The target is beta-galactosidase, or a portion of it, with this sequence: MAKMSAKEMSLRAIELYYEGKHDELETILDALRERAPKTHRRTVEHLDSIIHDNAMLDVIGEIELW

The starting binder is a nanobody, numbered sequentially along its chain: QVQLVESGGGLVQAGGSLRLSCAASGFTSPPLETRWYRQAPGKEREWVAAISSFSGRTYYADSVKGRFTISRDNAKNTVYLQMNSLKPEDTAVYYCNVLEGLPGGLFTEYWGQGTQVTVSA

Modelled complex:
């Protein structure tokens, strides 16, 4: 079987996040960090951006000042 | 049972420093983001700082940027807020807040009971 590419691993990580499979997410991120550090960095920055933006939208929505 | 315990609050003179701790336990999955909020008497609760779990990126409200530092010790499951150059305006109850992930990109929030910080002139 062919190995997953770094890009495929990054896409799988995003899927695992949305599926709520955090143990598998940690595993694939660890493998990605070892194999393709630049792709790993972009992937974790993307995940953090999604999470932080959603968290800040929730805070703004609770206040309803706008 | 998820528990968040804040500590390190107290009374300090303006210009002083304090370090707050938020010790977490009981999570079934790792936190997505840990945040500090504060609420002064007669004011709405406001967001202060955040630290992301995947990259460790930190975020700050403009009012504390350059004076406060959020950090994490993963071995102790503890997040810290180092507060330097404290001002009377920083007087508030400080709350730790943690996001735990759910499917669909959703999350559950957990709150600590808070720790009082009082900065005298």
């Amino acid at each position: 079987m062919a190995k997953m590419s770094a890009k495929e691993m990054s896409l799988r990580a995003i899927e695992l996040y949305y599926e709520g499979k955090h143990d598998e997410l940690e595993t694939i991120l660890d493998a990605l960090r070892e194999r393709a550090p630049k792709t790993h960095r972009r992937t974790v920055e993307h995940l953090d951006s999604i999470i932080h933006d959603n968290a800040m939208l929730d805070v703004i929505g609770e206040i309803e000042l706008w | 049972q998820v528990q968040l315990v804040e500590s390190g609050g107290g009374l300090v003179q303006a210009g002083g420093s304090l370090r707050l701790s938020c010790a977490a336990s009981g999570f079934t999955s790792p936190p997505l983001e840990t945040r500090w909020y504060r609420q002064a008497p007669g004011k709405e609760r406001e967001w202060v700082a955040a630290i992301s779990s995947f990259s460790g990126r930190t975020y700050y409200a403009d009012s504390v940027k350059g004076r406060f530092t959020i950090s994490r010790d993963n071995a102790k499951n503890t997040v810290y807020l180092q507060m330097n150059s404290l001002k009377p305006e920083d007087t508030a109850v400080y709350y730790c807040n943690v996001l735990e992930g759910l499917p669909g990109g959703l999350f559950t929030e957990y709150w600590g009971q808070g720790t009082q910080v009082t900065v005298s002139a």

All structures here are computed rather than measured, so every effect on binding is a prediction.

The first variant combines E33L in CDR1 with Y59I in CDR2, and is predicted to bind far worse than the starting design. Both original side chains lie against target H52, and E33 also hydrogen-bonds to it. The variant cannot be placed reliably on the target. Aliphatic replacements offer the histidine neither a polar partner nor an aromatic face, and either loss could be responsible. The starting design remains the template, the best design so far and the basis for the next swaps.

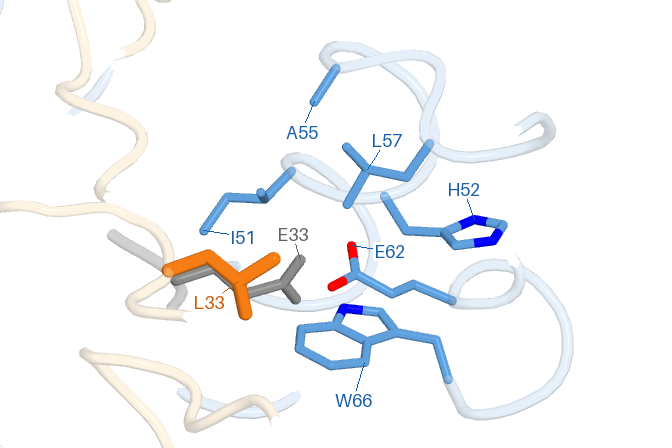
E33L near target H52 and A55, with the old side chain in gray, the new one in orange and target residues in blue. Each close-up shows one of several predicted models, with close polar atoms joined by dashes; only those that persist from model to model count as bonds in the text.

Pairing S52G in CDR2 with P103L in CDR3 is expected to enhance affinity. Leucine rests against target E19, as proline did. Glycine gives up most of the serine's contact with target D48, and binder F54 stops packing there too, but the backbones of binder S53 and G56 now hydrogen-bond to that aspartate. Framework W47 also gains contact with target H52. Removing the serine side chain may let CDR2 settle around the carboxylate, although the effects of the two swaps cannot be separated. This variant becomes the template.

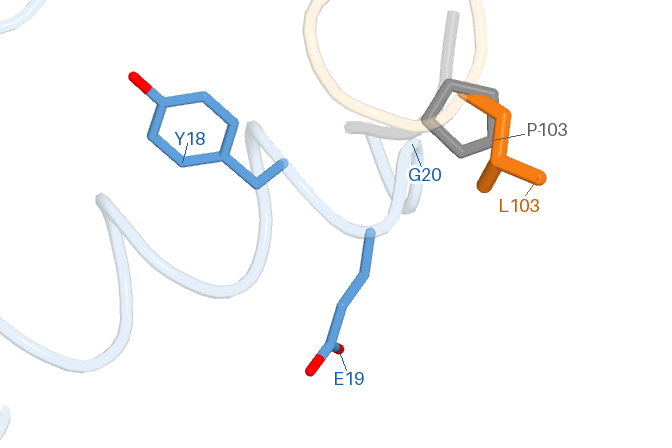
P103L beside target Y18, E19 and G20.

With L32I in CDR1 and F54M in CDR2, the modelled interaction gets much weaker. In the template, L32 packs against target Y17 and I51, while F54 fills a hydrophobic patch formed by target L25, L29, V44, L47 and I51. The variant has no dependable bound structure. Both replacements are nonpolar, which suggests that shape matters here as well as hydrophobicity. Neither is kept.

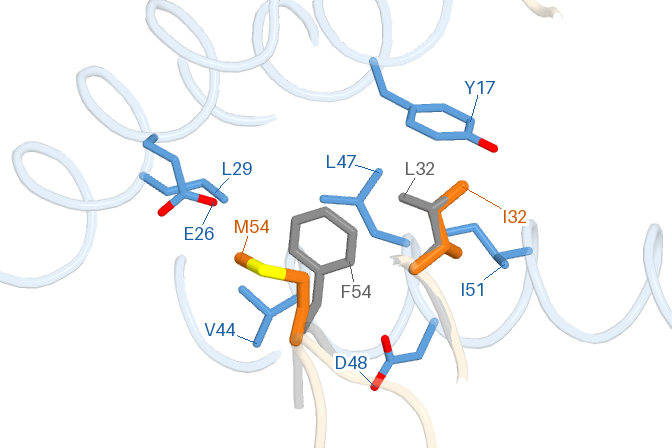
F54M and L32I overlaid on the template's pose, near target Y17, L29, V44, L47 and I51.

R35N, in CDR1, gives a far poorer predicted binder. The arginine only grazes target A55, yet with asparagine the binding mode becomes uncertain. So slight a contact does not explain the result; the arginine may help support the nanobody's own binding surface, and it stays.

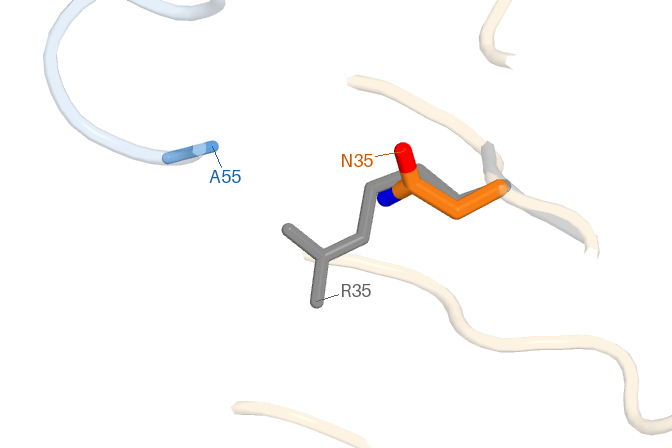
R35N overlaid on the template's pose, near target A55.

The CDR1 swap P30I is predicted to improve binding. Proline makes no consistent contact, whereas isoleucine reaches target H22 and E26, and neighboring binder S29 gains a hydrogen bond to H22. The branched side chain plausibly adds useful packing against this helix, and releasing proline's backbone constraint may help the loop adjust. I30 joins the template.

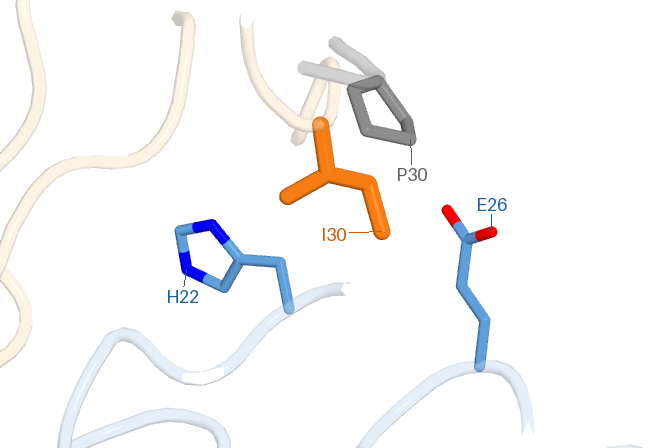
P30I with target H22 and E26.

Changing CDR2 by G56L and R57E is expected to reduce affinity sharply. The G56 backbone hydrogen-bonds to target D48, and R57 sits at the edge of contact with the same residue. No convincing complex emerges for the variant. Leucine may distort a turn that needs glycine, while glutamate puts negative charge near an acidic surface. Both swaps are discarded.

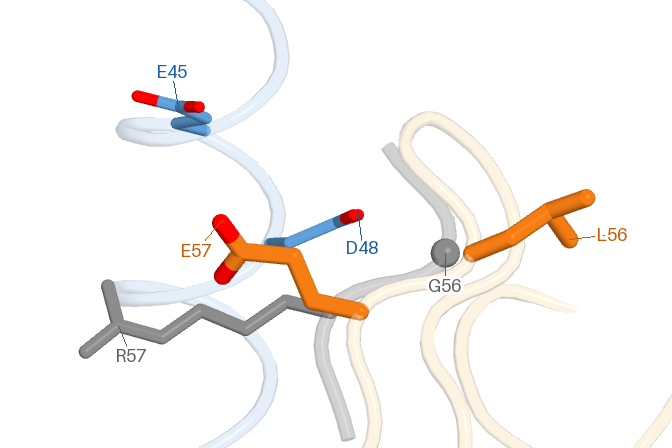
R57E and G56L near target E45 and D48.

The variant with P31I in CDR1 and F107Y in CDR3 is a better predicted binder. Position 31 has no lasting target contact with either side chain. Y107 preserves the phenylalanine's packing on target A55 and adds a hydrogen bond to target D58, while binder L103 loses its packing on target E19. A hydroxyl meeting a carboxylate is the likeliest source of the gain, though P31I could contribute through loop shape. Both swaps pass into the template.

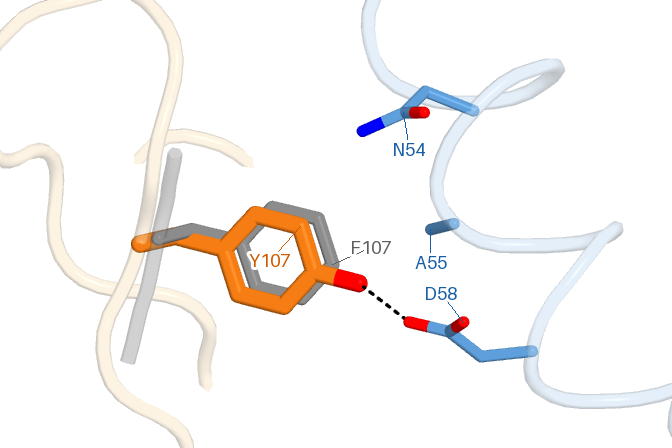
F107Y with target N54, A55 and D58.

Together, the CDR3 swaps L103Y and G105L are predicted to impair binding severely. In the template, L103 merely brushes target Y18, E19 and G20, and G105 skims target Y17, Y18 and N54. The variant's position on the target is unresolved. Added bulk on both sides of binder G104 might disturb its backbone hydrogen bond to target Y18. The template is unchanged.

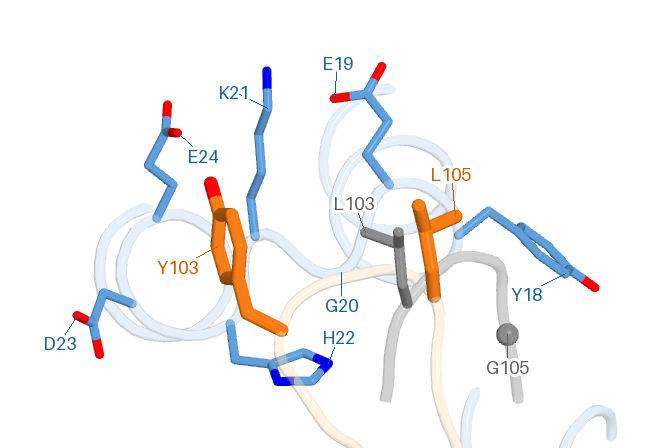
L103Y and G105L overlaid on the template's pose, beside target Y18 through E24.

S55T in CDR2, combined with G105Y in CDR3, is also predicted to bind much worse. S55 fits against target V44 and E45 and hydrogen-bonds to target D48 through both backbone and side chain. The variant yields no trustworthy pose. Threonine retains the hydroxyl, but its methyl group may crowd the site; alternatively, the lightly contacting position 105 may need glycine's small size or flexibility. Both are set aside.

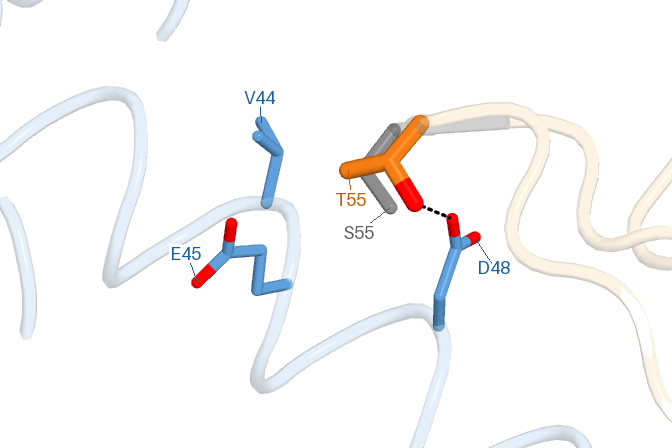
S55T with target V44, E45 and D48.

When CDR3 carries L102Y and Y107N, the modelled interaction weakens greatly. Y102 packs against target G20 and H22, replacing the leucine's backbone hydrogen bond to H22. N107 loses both the packing on target A55 and the bond to target D58, and only grazes target Y17. The new contacts at 102 seem not to make up for the missing ring at 107, and the pair is dropped.

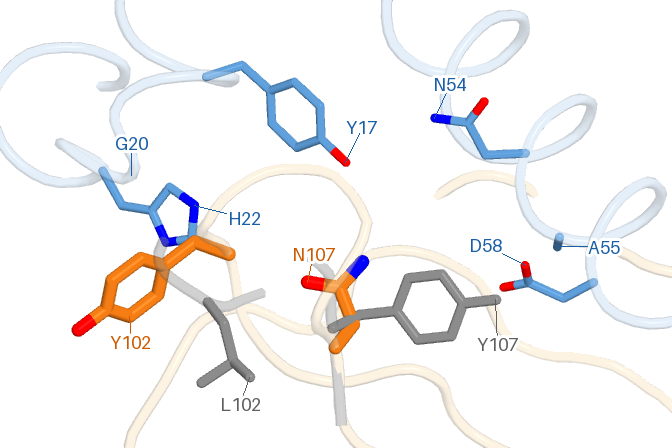
L102Y and Y107N with target Y17, G20, H22, A55 and D58.

L99P, in CDR3, is expected to reduce affinity substantially. The leucine has only marginal contact with target A55, and proline loses that. The wider effects are more telling: binder L32 leaves target Y17, L102 loses its bond to target H22, and Y107 comes off A55. Proline probably reshapes the base of the loop and displaces these contacts, so leucine is retained.

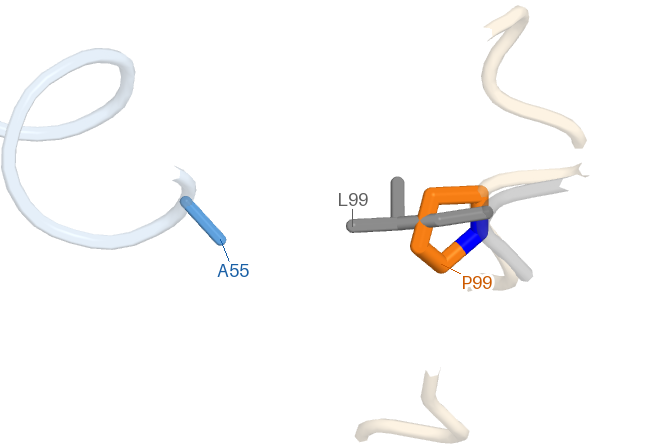
L99P near target A55.

L102G leaves predicted binding about the same. The CDR3 backbone hydrogen bond to target H22 disappears, and glycine makes only glancing contact with target G20 and H22. Neither that bond nor the leucine side chain appears essential. With no gain from the swap, the template keeps L102.

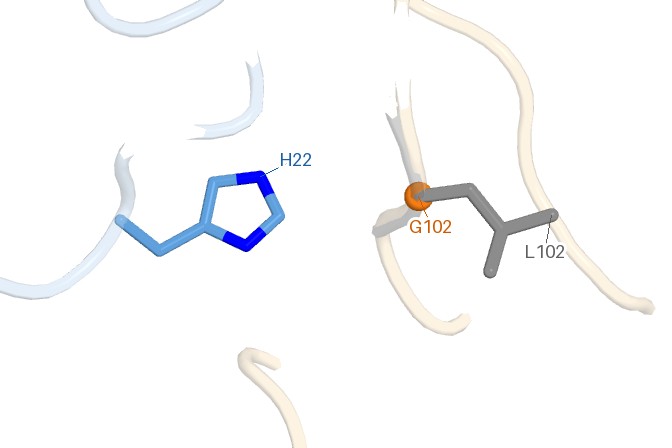
L102G beside target H22.

Combining F54M in CDR2 with G104A in CDR3 produces a much poorer predicted binder. The swaps affect the ring in the target's hydrophobic patch and the glycine whose backbone bonds to that of target Y18. No reliable docking arrangement results. Methionine may fill the patch poorly, or alanine may disfavor the required loop conformation. Since F54M again has a companion swap, its own cost is unknown. Neither goes forward.

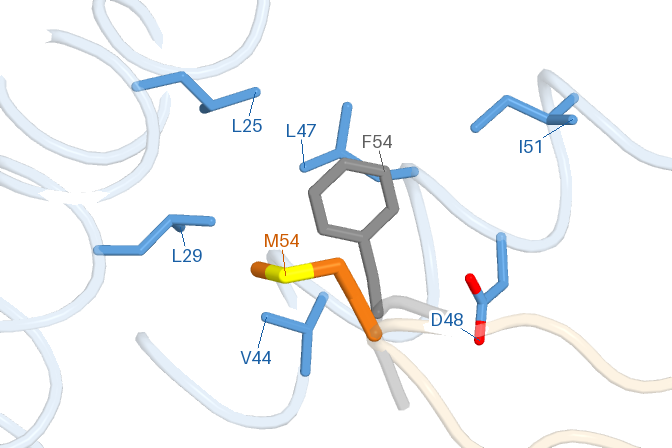
F54M overlaid on the template's pose, among target L25, L29, V44, L47, D48 and I51.

Under S29N, in CDR1, the modelled interaction is essentially unchanged. Serine hydrogen-bonds to target H22, while asparagine has no persistent contact. That bond therefore seems to contribute little, which suggests that the earlier gain from P30I arose mainly from packing or loop shape. S29 stays in the template.

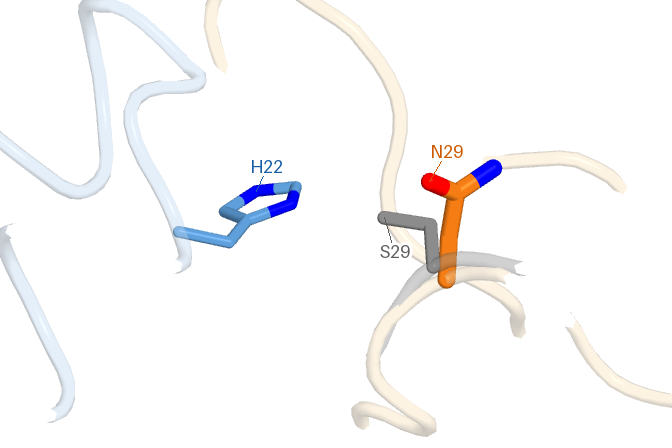
S29N near target H22.

I30S in CDR1 with F54L in CDR2 is predicted to impair binding greatly. S30 still touches target H22. L54 keeps its backbone bond to target D48 and its packing on target V44 and L47, but no longer reaches target L25, L29 or I51. Binder S29 and S53 lose their hydrogen bonds, and the G105 backbone gains one to target Y17. An underfilled hydrophobic patch is a reasonable explanation, though reversing the nonpolar character of position 30 may also cost something. The template stands.

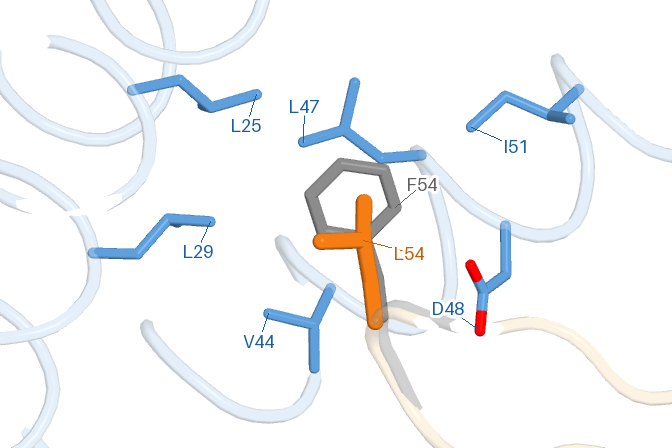
F54L with target L25, L29, V44, L47, D48 and I51.

The CDR2 swap S55H is predicted to bind far worse. Serine nestles against target V44 and E45 while hydrogen-bonding to D48; with histidine, no well-defined complex is obtained. The imidazole is probably too large to reproduce this close polar fit, so serine remains.

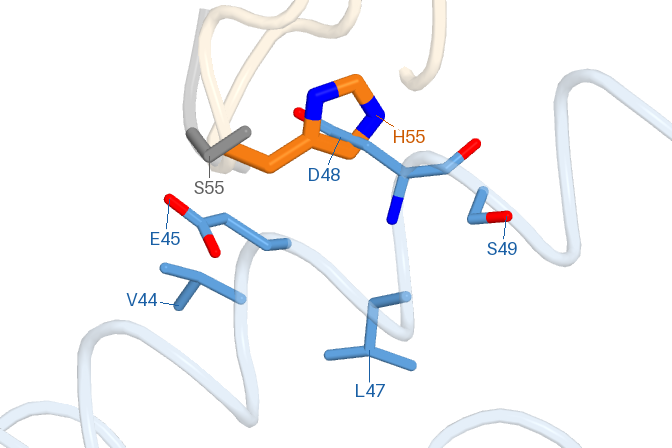
S55H overlaid on the template's pose, near target V44, E45 and D48.

Y107L, in CDR3, is expected to cause a large drop in affinity. Tyrosine packs on target A55 and bonds to target D58, whereas leucine holds no steady contact, and binder L102 also loses its bond to target H22. Because phenylalanine packs here too, while leucine and asparagine do not, the position appears to need an aromatic ring. The swap is not adopted.

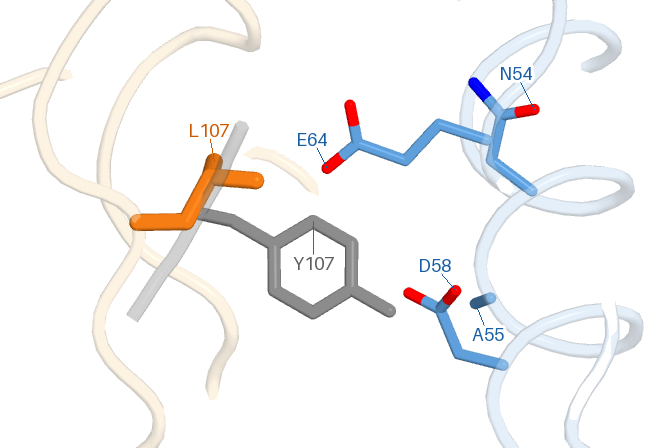
Y107L with target N54, A55 and D58.

The best design overall is the template carrying P30I, P31I, S52G, P103L and F107Y. It is predicted to bind far better than the starting nanobody, with a confidently modelled interface, and has this sequence: QVQLVESGGGLVQAGGSLRLSCAASGFTSIILETRWYRQAPGKEREWVAAIGSFSGRTYYADSVKGRFTISRDNAKNTVYLQMNSLKPEDTAVYYCNVLEGLLGGLYTEYWGQGTQVTVSA

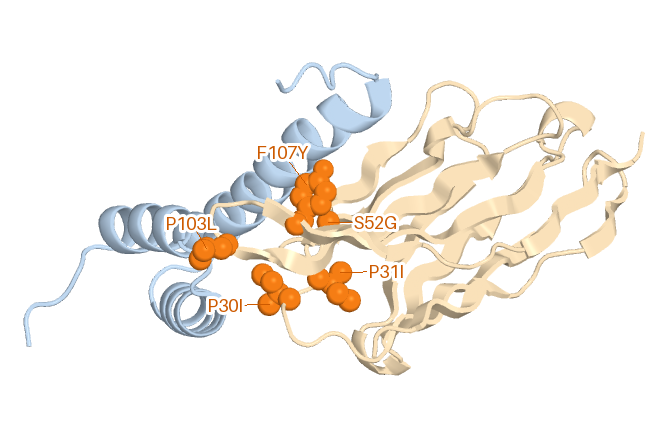
The whole final complex, with the target in pale blue, the binder in pale orange and the side chains that differ from the start as orange spheres.

Against this largely helical surface, the predictions favor phenylalanine at binder position 54, spanning target L25, L29, V44, L47 and I51, with binder L32 alongside on target Y17 and I51. They favor a compact CDR2 with G52, S55 and G56, in which backbone groups and the serine hydroxyl surround target D48. Position 107 does best with tyrosine, whose ring covers target A55 while its hydroxyl reaches target D58, and position 30 benefits from isoleucine against target H22. Binder E33 and Y59 supply polar and aromatic partners for target H52, and framework W47 and Y37 cover target M56 and V59.

Positions 29 and 102 tolerate some change. The predictions argue against bulk at 55, nonaromatic residues at 107, proline at 99 and asparagine at 35. With less certainty, because the swaps came in pairs, they also discourage aliphatic residues at 54, negative charge at 57, and side chains in place of the glycines at 56, 104 and 105.